# Fitting a helical minibinder to the surface of AhpD

The surface in question is a patch of helices and adjoining loops, rich in glutamate and glutamine, on the alkyl hydroperoxide reductase AhpD from Bacillota. The binder is an 81-residue helical miniprotein.

Target sequence: MPTVRAIPDAEATPEVRQMFAQLKEQFGEVPPPMRAMANHPAYLKMVLGKMQTVMGSEVLDQKTKLAVAFAVSVLNNCEMCITQYGNQLHEAGFTDEQIVEIAAVIDLVGSMNHFNNGMLIKPGK

Starting binder: NEEVRAALGDFIRRLAQAIEERRNAIAWHRRLRRLAREYAGDGEYGDAYAYNARLGAARIREYAMLIRRYARRVRELRRQL

Predicted complex (target, then binder):
């Protein structure tokens, strides 16, 4: 059961409705997280601005950003975000072999994190 | 104008990237639809593939809009040179 209500179009304030219209134009639908965020219109607006700034910046290339986003999603076990960024990896031209290699790096480093945490290993001086 | 030339180069690069991503998105969408049919009897996997195919269709439309916007911007910048 979702923690908060998903705001339908009929209940959207005028400001939220404008944001929903933009999302529908871009994605063909209002993504489920955005309907939950619409319970707090100021936060939804801030999130859309953050997405534009972070993903629109050219300081780091898009393929690198997508691999980072996928890795964060995997480590946090967020099925919604794993699905979204997995699709975007394919759209960016990653092969299945490359996506598996990203997962292999996540697995390697994640297992080392668990080992170090369990042993309370600290970095050298 | 050096600023106009820099912006033109940037939008040419963005346009090329969007064209490539749309091509990949179409291929991925078609693969997802094929997988949805293959797993239709499974239920869970079939539903997941079908859902992701719908997301992919929306993504193809987004890339198409970006291509049109970037192509317009390239034409505008070229007129300034």

Every structure and verdict here reflects how a predictive model sees the interface, and none comes from an experiment. Each variant is made from the running best, initially the starting binder, and compared with it. Swaps are always in the binder, and target residues are identified as such.

## Along the binder's two helices

What happens on swapping Arg59 to Trp and Tyr63 to Asn, both in helix 2?

Prediction: The pair is expected to hurt. It removes a positive charge and relocates aromatic bulk by one helical turn. Neither this variant nor the starting binder is placed reliably on the target, so contacts cannot explain the result.

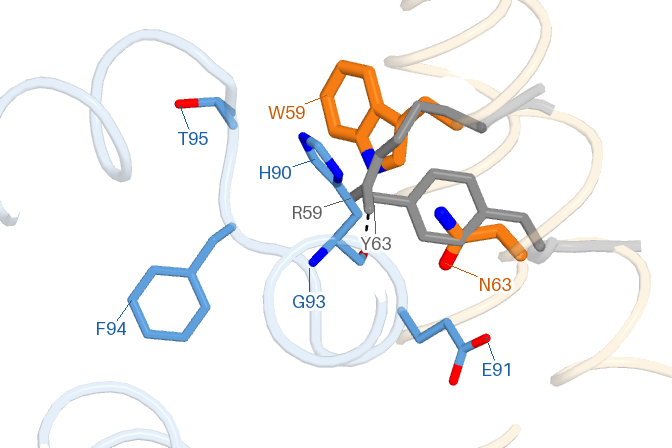
Arg59 to Trp and Tyr63 to Asn near target His90, Glu91 and Phe94, with old side chains gray, new ones orange and target residues blue. Only one of the repeated predictions is pictured each time, with dashes for its possible hydrogen bonds; the text follows the consensus of the predictions, so the two can differ.

How does Tyr51 to Arg, in helix 2, fare?

Prediction: It comes out behind in the prediction. A positive charge might seem suited to a glutamate-rich surface, but trading this ring for one leaves the binder without a settled position.

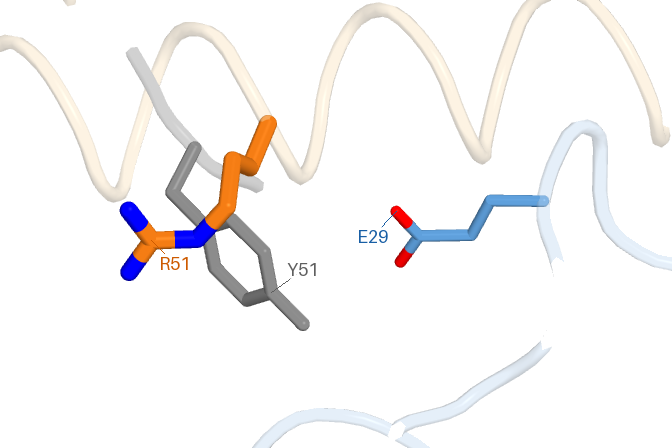
Tyr51 to Arg, with target Glu29.

What follows from Asn24 to Trp in helix 1, with Leu55 to Gln and Arg61 to Ser in helix 2?

Prediction: The set is predicted to diminish binding. Helix 1 gains a large ring, while helix 2 loses a hydrophobic side chain and a charge. Docking stays uncertain, and no single swap can be blamed.

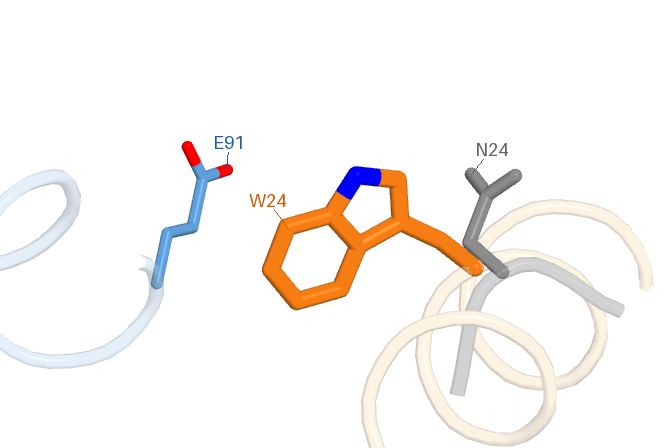
Asn24 to Trp, with target Glu91.

What about Leu32 to Arg in helix 1 and Ala58 to Tyr in helix 2?

Prediction: This variant is predicted to impair binding. Both swaps put larger, more polar side chains in place of nonpolar ones. That could disturb the binder's own packing, though there are no trustworthy target contacts to interpret.

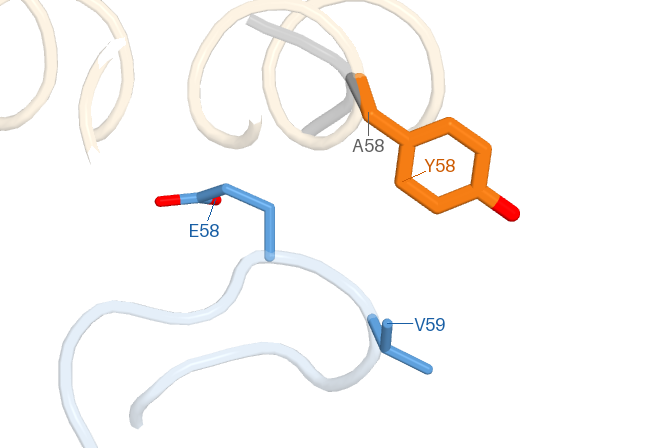
Ala58 to Tyr, with target Glu58 and Val59.

How does Leu55 to His do on its own?

Prediction: It is expected to hurt. Histidine, like the glutamine tried earlier, is more polar than leucine, so this helix 2 position may prefer a hydrophobic residue. Without a dependable placement, that remains a guess.

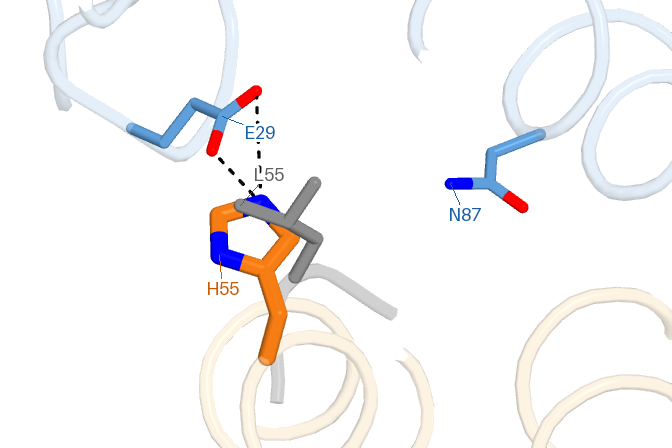
Leu55 to His, with target Glu29 and Asn87.

What is the effect of Asp10 to Lys and Trp28 to Gln in helix 1, plus Glu62 to Asn in helix 2?

Prediction: The combination is predicted to be damaging. The binder becomes more positive and gives up its largest ring, yet still finds no definite site. The effects of charge and size cannot be separated.

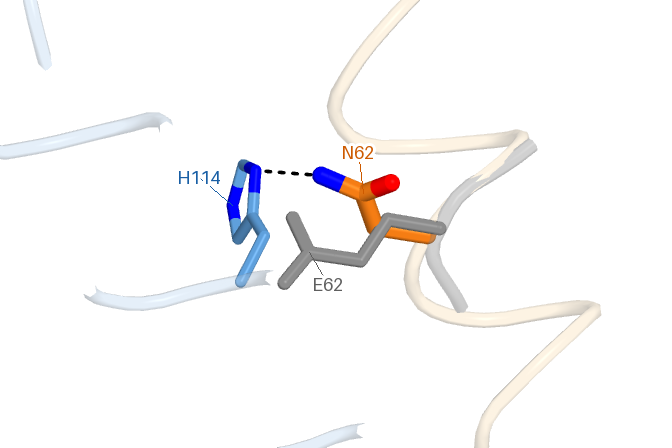
Glu62 to Asn, with target His114.

Does Tyr39 to Trp, late in helix 1, change anything?

Prediction: It is predicted to be tolerated, ranking about level with the running best. One aromatic residue replaces another, and the placement remains unresolved. Tyr39 stays.

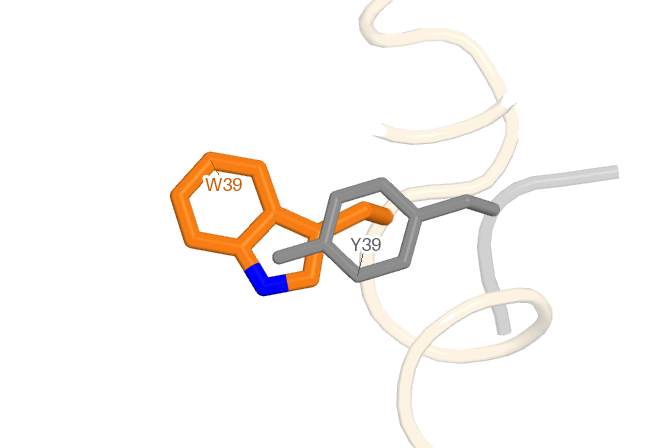
Tyr39 to Trp, with no target residue near enough to draw.

What comes of Asp10 to Gly and Arg31 to Val in helix 1, with Asn52 to Gly in helix 2?

Prediction: Together they are predicted to diminish binding. Glycine loosens helices and beta-branched valine fits them poorly, so a less stable fold is one possible cause. The uncertain docking adds no evidence.

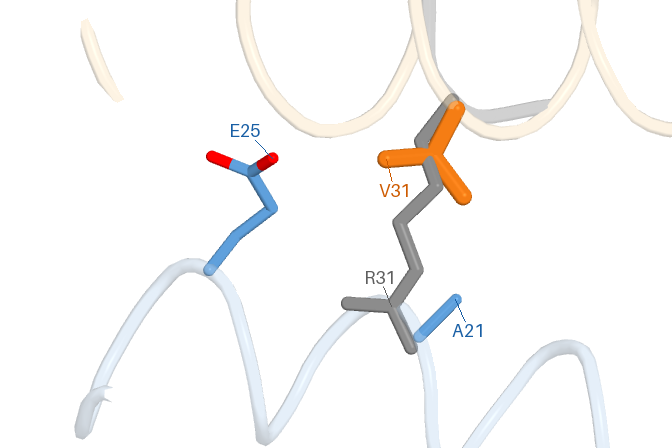
Arg31 to Val, with target Ala21 and Glu25.

## The midsection of the binder

Where does Asn24 to Leu, in helix 1, rank?

Prediction: It comes out behind in the prediction. Leucine, like the earlier tryptophan, replaces a small hydrogen-bonding amide with a greasier group. The amide may matter, although this variant offers no reliable contacts to show why.

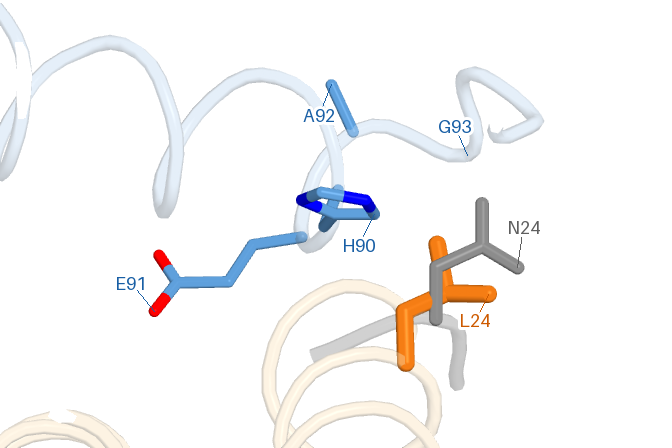
Asn24 to Leu, with target His90, Glu91, Ala92 and Gly93.

What do Arg59 to Ser and Glu62 to Ala do in helix 2?

Prediction: They are predicted to impair binding. Two long, oppositely charged side chains become short and neutral, and the binding position stays undefined. Both variants lacking Arg59 trail, but neither isolates its role.

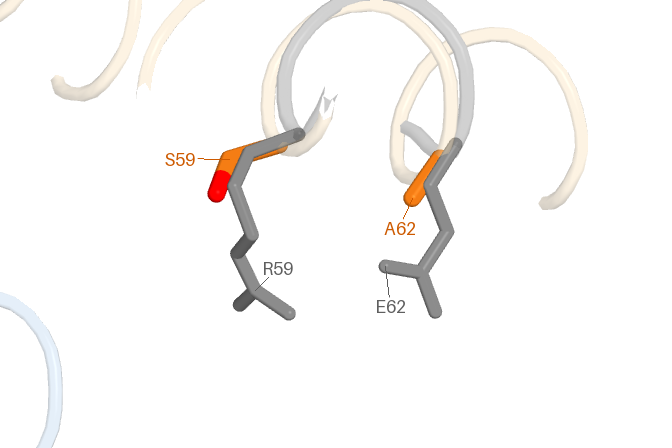
Arg59 to Ser and Glu62 to Ala, with no target residue in drawing range.

How does the binder respond to Ala25 to Ile in helix 1 and Asn52 to Phe in helix 2?

Prediction: The pair is expected to hurt. Extra hydrophobic bulk yields no clear docking arrangement, leaving the cause open. The starting binder remains the running best.

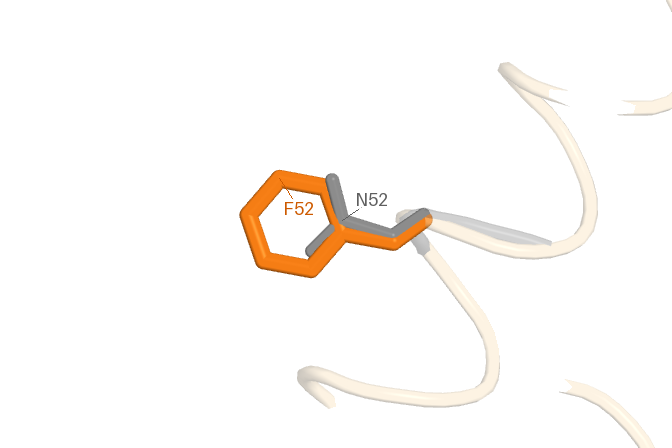
Asn52 to Phe, with no target residue close enough to show.

## The edges of the site

What results from Asp10 to Tyr in helix 1 and Leu66 to Gln in helix 2?

Prediction: This variant is predicted to boost binding greatly and becomes the running best. The previously unsettled binder now takes a defined position. Its Tyr10 hydrogen-bonds to the backbone of target Gly56 and rests against that residue and target Glu58, while its Gln66 only grazes target Gln26.

Glycine leaves its backbone accessible, which plausibly suits a flat ring tipped with a hydroxyl, whereas aspartate could be repelled by the nearby glutamate. The contacts suggest a role for Tyr10, but the gain belongs to the pair.

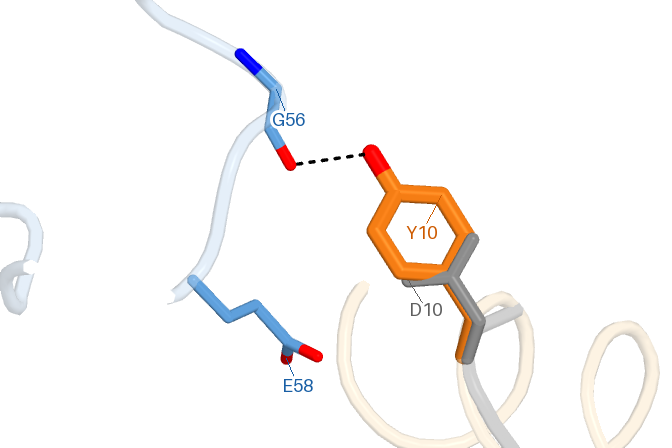
Asp10 to Tyr, with target Gly56 and Glu58.

How does Glu62 to Gly, in helix 2, compare?

Prediction: It is predicted to improve binding and is carried forward. Binder Glu62 lies against target Gln26 and Phe27, whereas glycine lightly brushes the target stretch from Glu25 to Gly28. Elsewhere, binder Ala58 gains contact with target Glu29. Binder Gln17 loses its hydrogen bond to target Gln62, and binder Arg72 its salt bridge to target Glu25.

Removing bulk and negative charge may let helix 2 settle against this acidic stretch. Asparagine and alanine also removed the charge, but came with other swaps in a binder with no settled position.

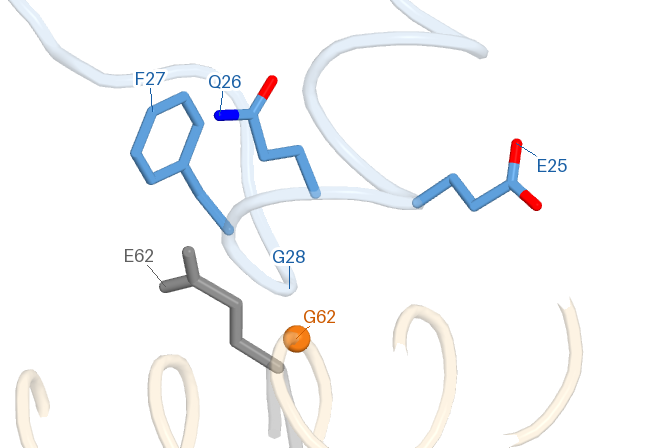
Glu62 to Gly, with target Glu25, Gln26, Phe27 and Gly28.

What happens with Ala16 to Arg in helix 1, plus Gln66 to Arg and Arg69 to Tyr in helix 2?

Prediction: Binding is expected to stay about the same, and the running best is unchanged. Binder position 16 has no lasting target contact either way. Arg66 keeps glutamine's hydrogen bond to the backbone of target Gln26 and adds packing there, while Tyr69 forfeits the salt bridge to target Glu25 and gains nothing steady in return. The gain and loss may cancel.

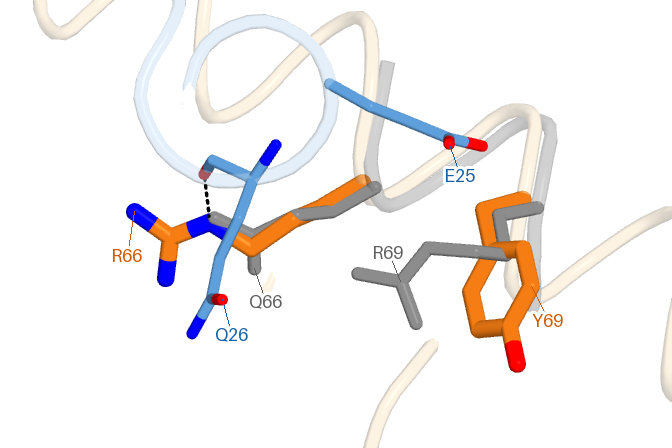
Gln66 to Arg and Arg69 to Tyr, with target Glu25 and Gln26.

What about Trp28 to Asn and Arg31 to Ile in helix 1, with Met65 to Asn in helix 2?

Prediction: The set is predicted to be severely damaging and is dropped. Binder Trp28 hydrogen-bonds to target Asn87 and leans on target His90, but the shorter asparagine scarcely reaches target His90 and Glu91. Isoleucine cannot replace the salt bridge from binder Arg31 to target Asp96.

There are gains too. Binder Asn65 keeps methionine's contact with target Glu25 and adds hydrogen bonds to the backbone of target Lys24 and Glu25. Binder Gln17 regains its bond to target Gln62, and binder Arg61 meets target Gly28. The helix 1 losses probably outweigh these, though no swap is tested alone.

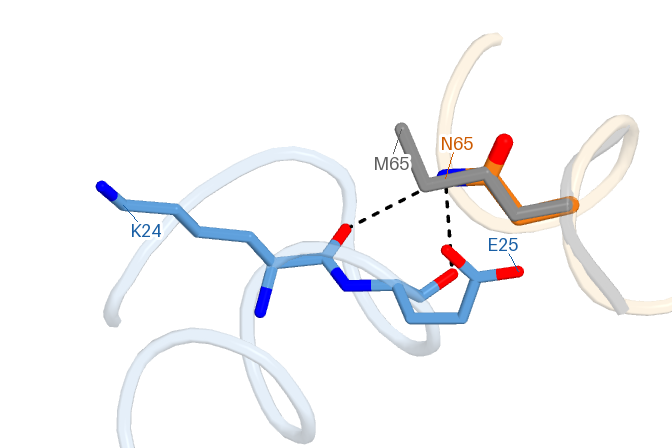
Met65 to Asn, with target Lys24 and Glu25.

What does Tyr10 to Ser do in helix 1?

Prediction: It is predicted to diminish binding, so tyrosine stays. Serine hydrogen-bonds to target Glu58 but loses the bond to the backbone of target Gly56 and the packing against both residues. A hydroxyl alone seems insufficient without the ring's reach and surface.

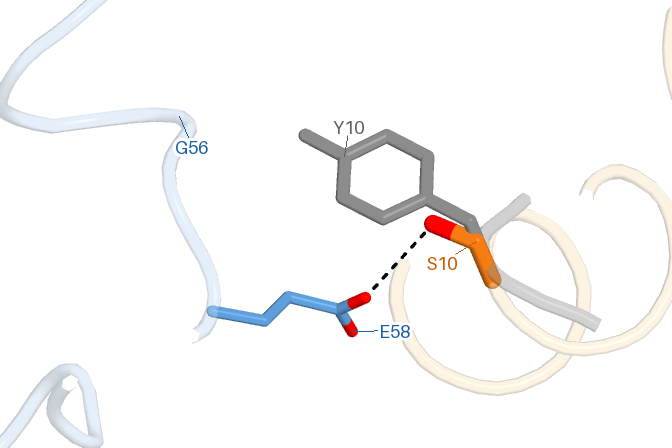
Tyr10 to Ser, with target Gly56 and Glu58.

## The middle of the site

How do Glu21 to Phe and Arg22 to Lys in helix 1 fare alongside Gly56 to Val in helix 2?

Prediction: The variant comes out ahead in the prediction, and all three swaps are kept. Binder Glu21 only skims target Gln62, Glu91 and Ala92, whereas phenylalanine nestles against them. Binder Val56 reaches target Asn87, where glycine had no steady contact. Position 22 stays out of regular contact with either side chain.

Phenylalanine may fill space while removing a negative charge near target Glu91, and valine may close a small gap. Their separate contributions are unknown.

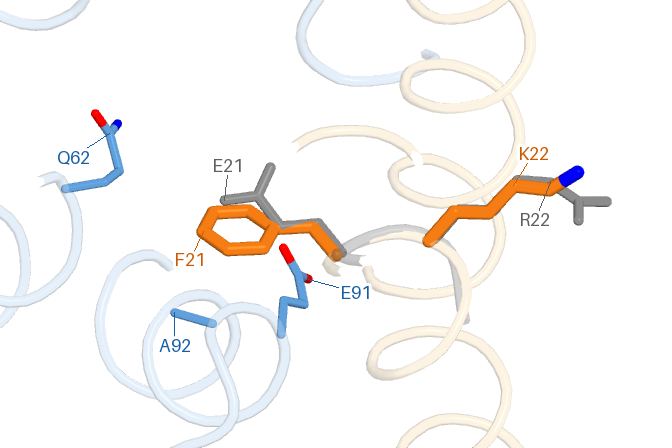
Glu21 to Phe and Arg22 to Lys, with target Gln62, Glu91 and Ala92.

## The whole interface

This last variant is the best overall. It comes out far ahead of the start in the prediction, with a confidently modelled interface, and carries Tyr10, Phe21, Lys22, Val56, Gly62 and Gln66.

Final binder: NEEVRAALGYFIRRLAQAIEFKRNAIAWHRRLRRLAREYAGDGEYGDAYAYNARLVAARIRGYAMQIRRYARRVRELRRQL

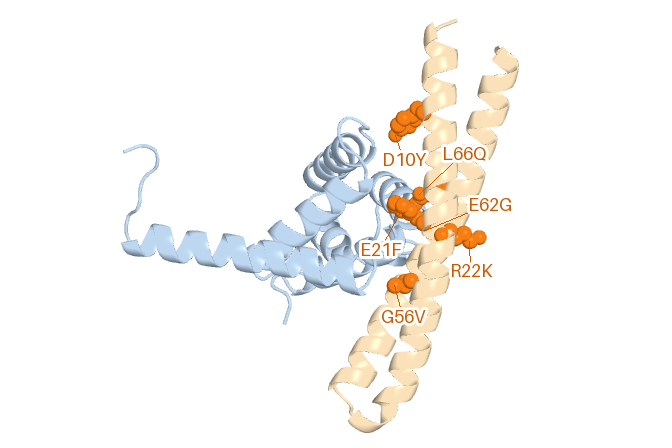
The final complex, with the target pale blue, the binder pale orange and side chains that differ from the start as orange spheres.

On binder helix 1, the predictions favor well-placed aromatic rings: Tyr10 at target Gly56 and Glu58, Phe21 against target Gln62, Glu91 and Ala92, and Trp28 at target Asn87 and His90. In the middle they favor hydrogen-bond donors, with binder Asn24, Arg59 and Tyr63 engaging target Glu91, and binder Asn52 bonding to target Asn87 beside the compact Val56.

Along the target stretch from Lys24 to Glu29, the favored binder has small residues at 58 and 62, Met65 for packing, and Arg59, Arg61 and Gln66 for hydrogen bonds to the backbone. Around the rim, binder arginines 13, 31, 54 and 69 form modelled salt bridges with target Glu58, Asp96, Glu29 and Glu25, respectively, though none is tested singly.

The predictions argue against shrinking Tyr10 or keeping glutamate at binder position 62. With less certainty, because those swaps come in groups, they also disfavor an acid at 21 and the loss of Trp28, Arg31 or Arg59. Hydrophobic bulk is not favored everywhere: at binder positions 24 and 52, the predictions lean toward keeping a small amide that can hydrogen-bond to this polar surface.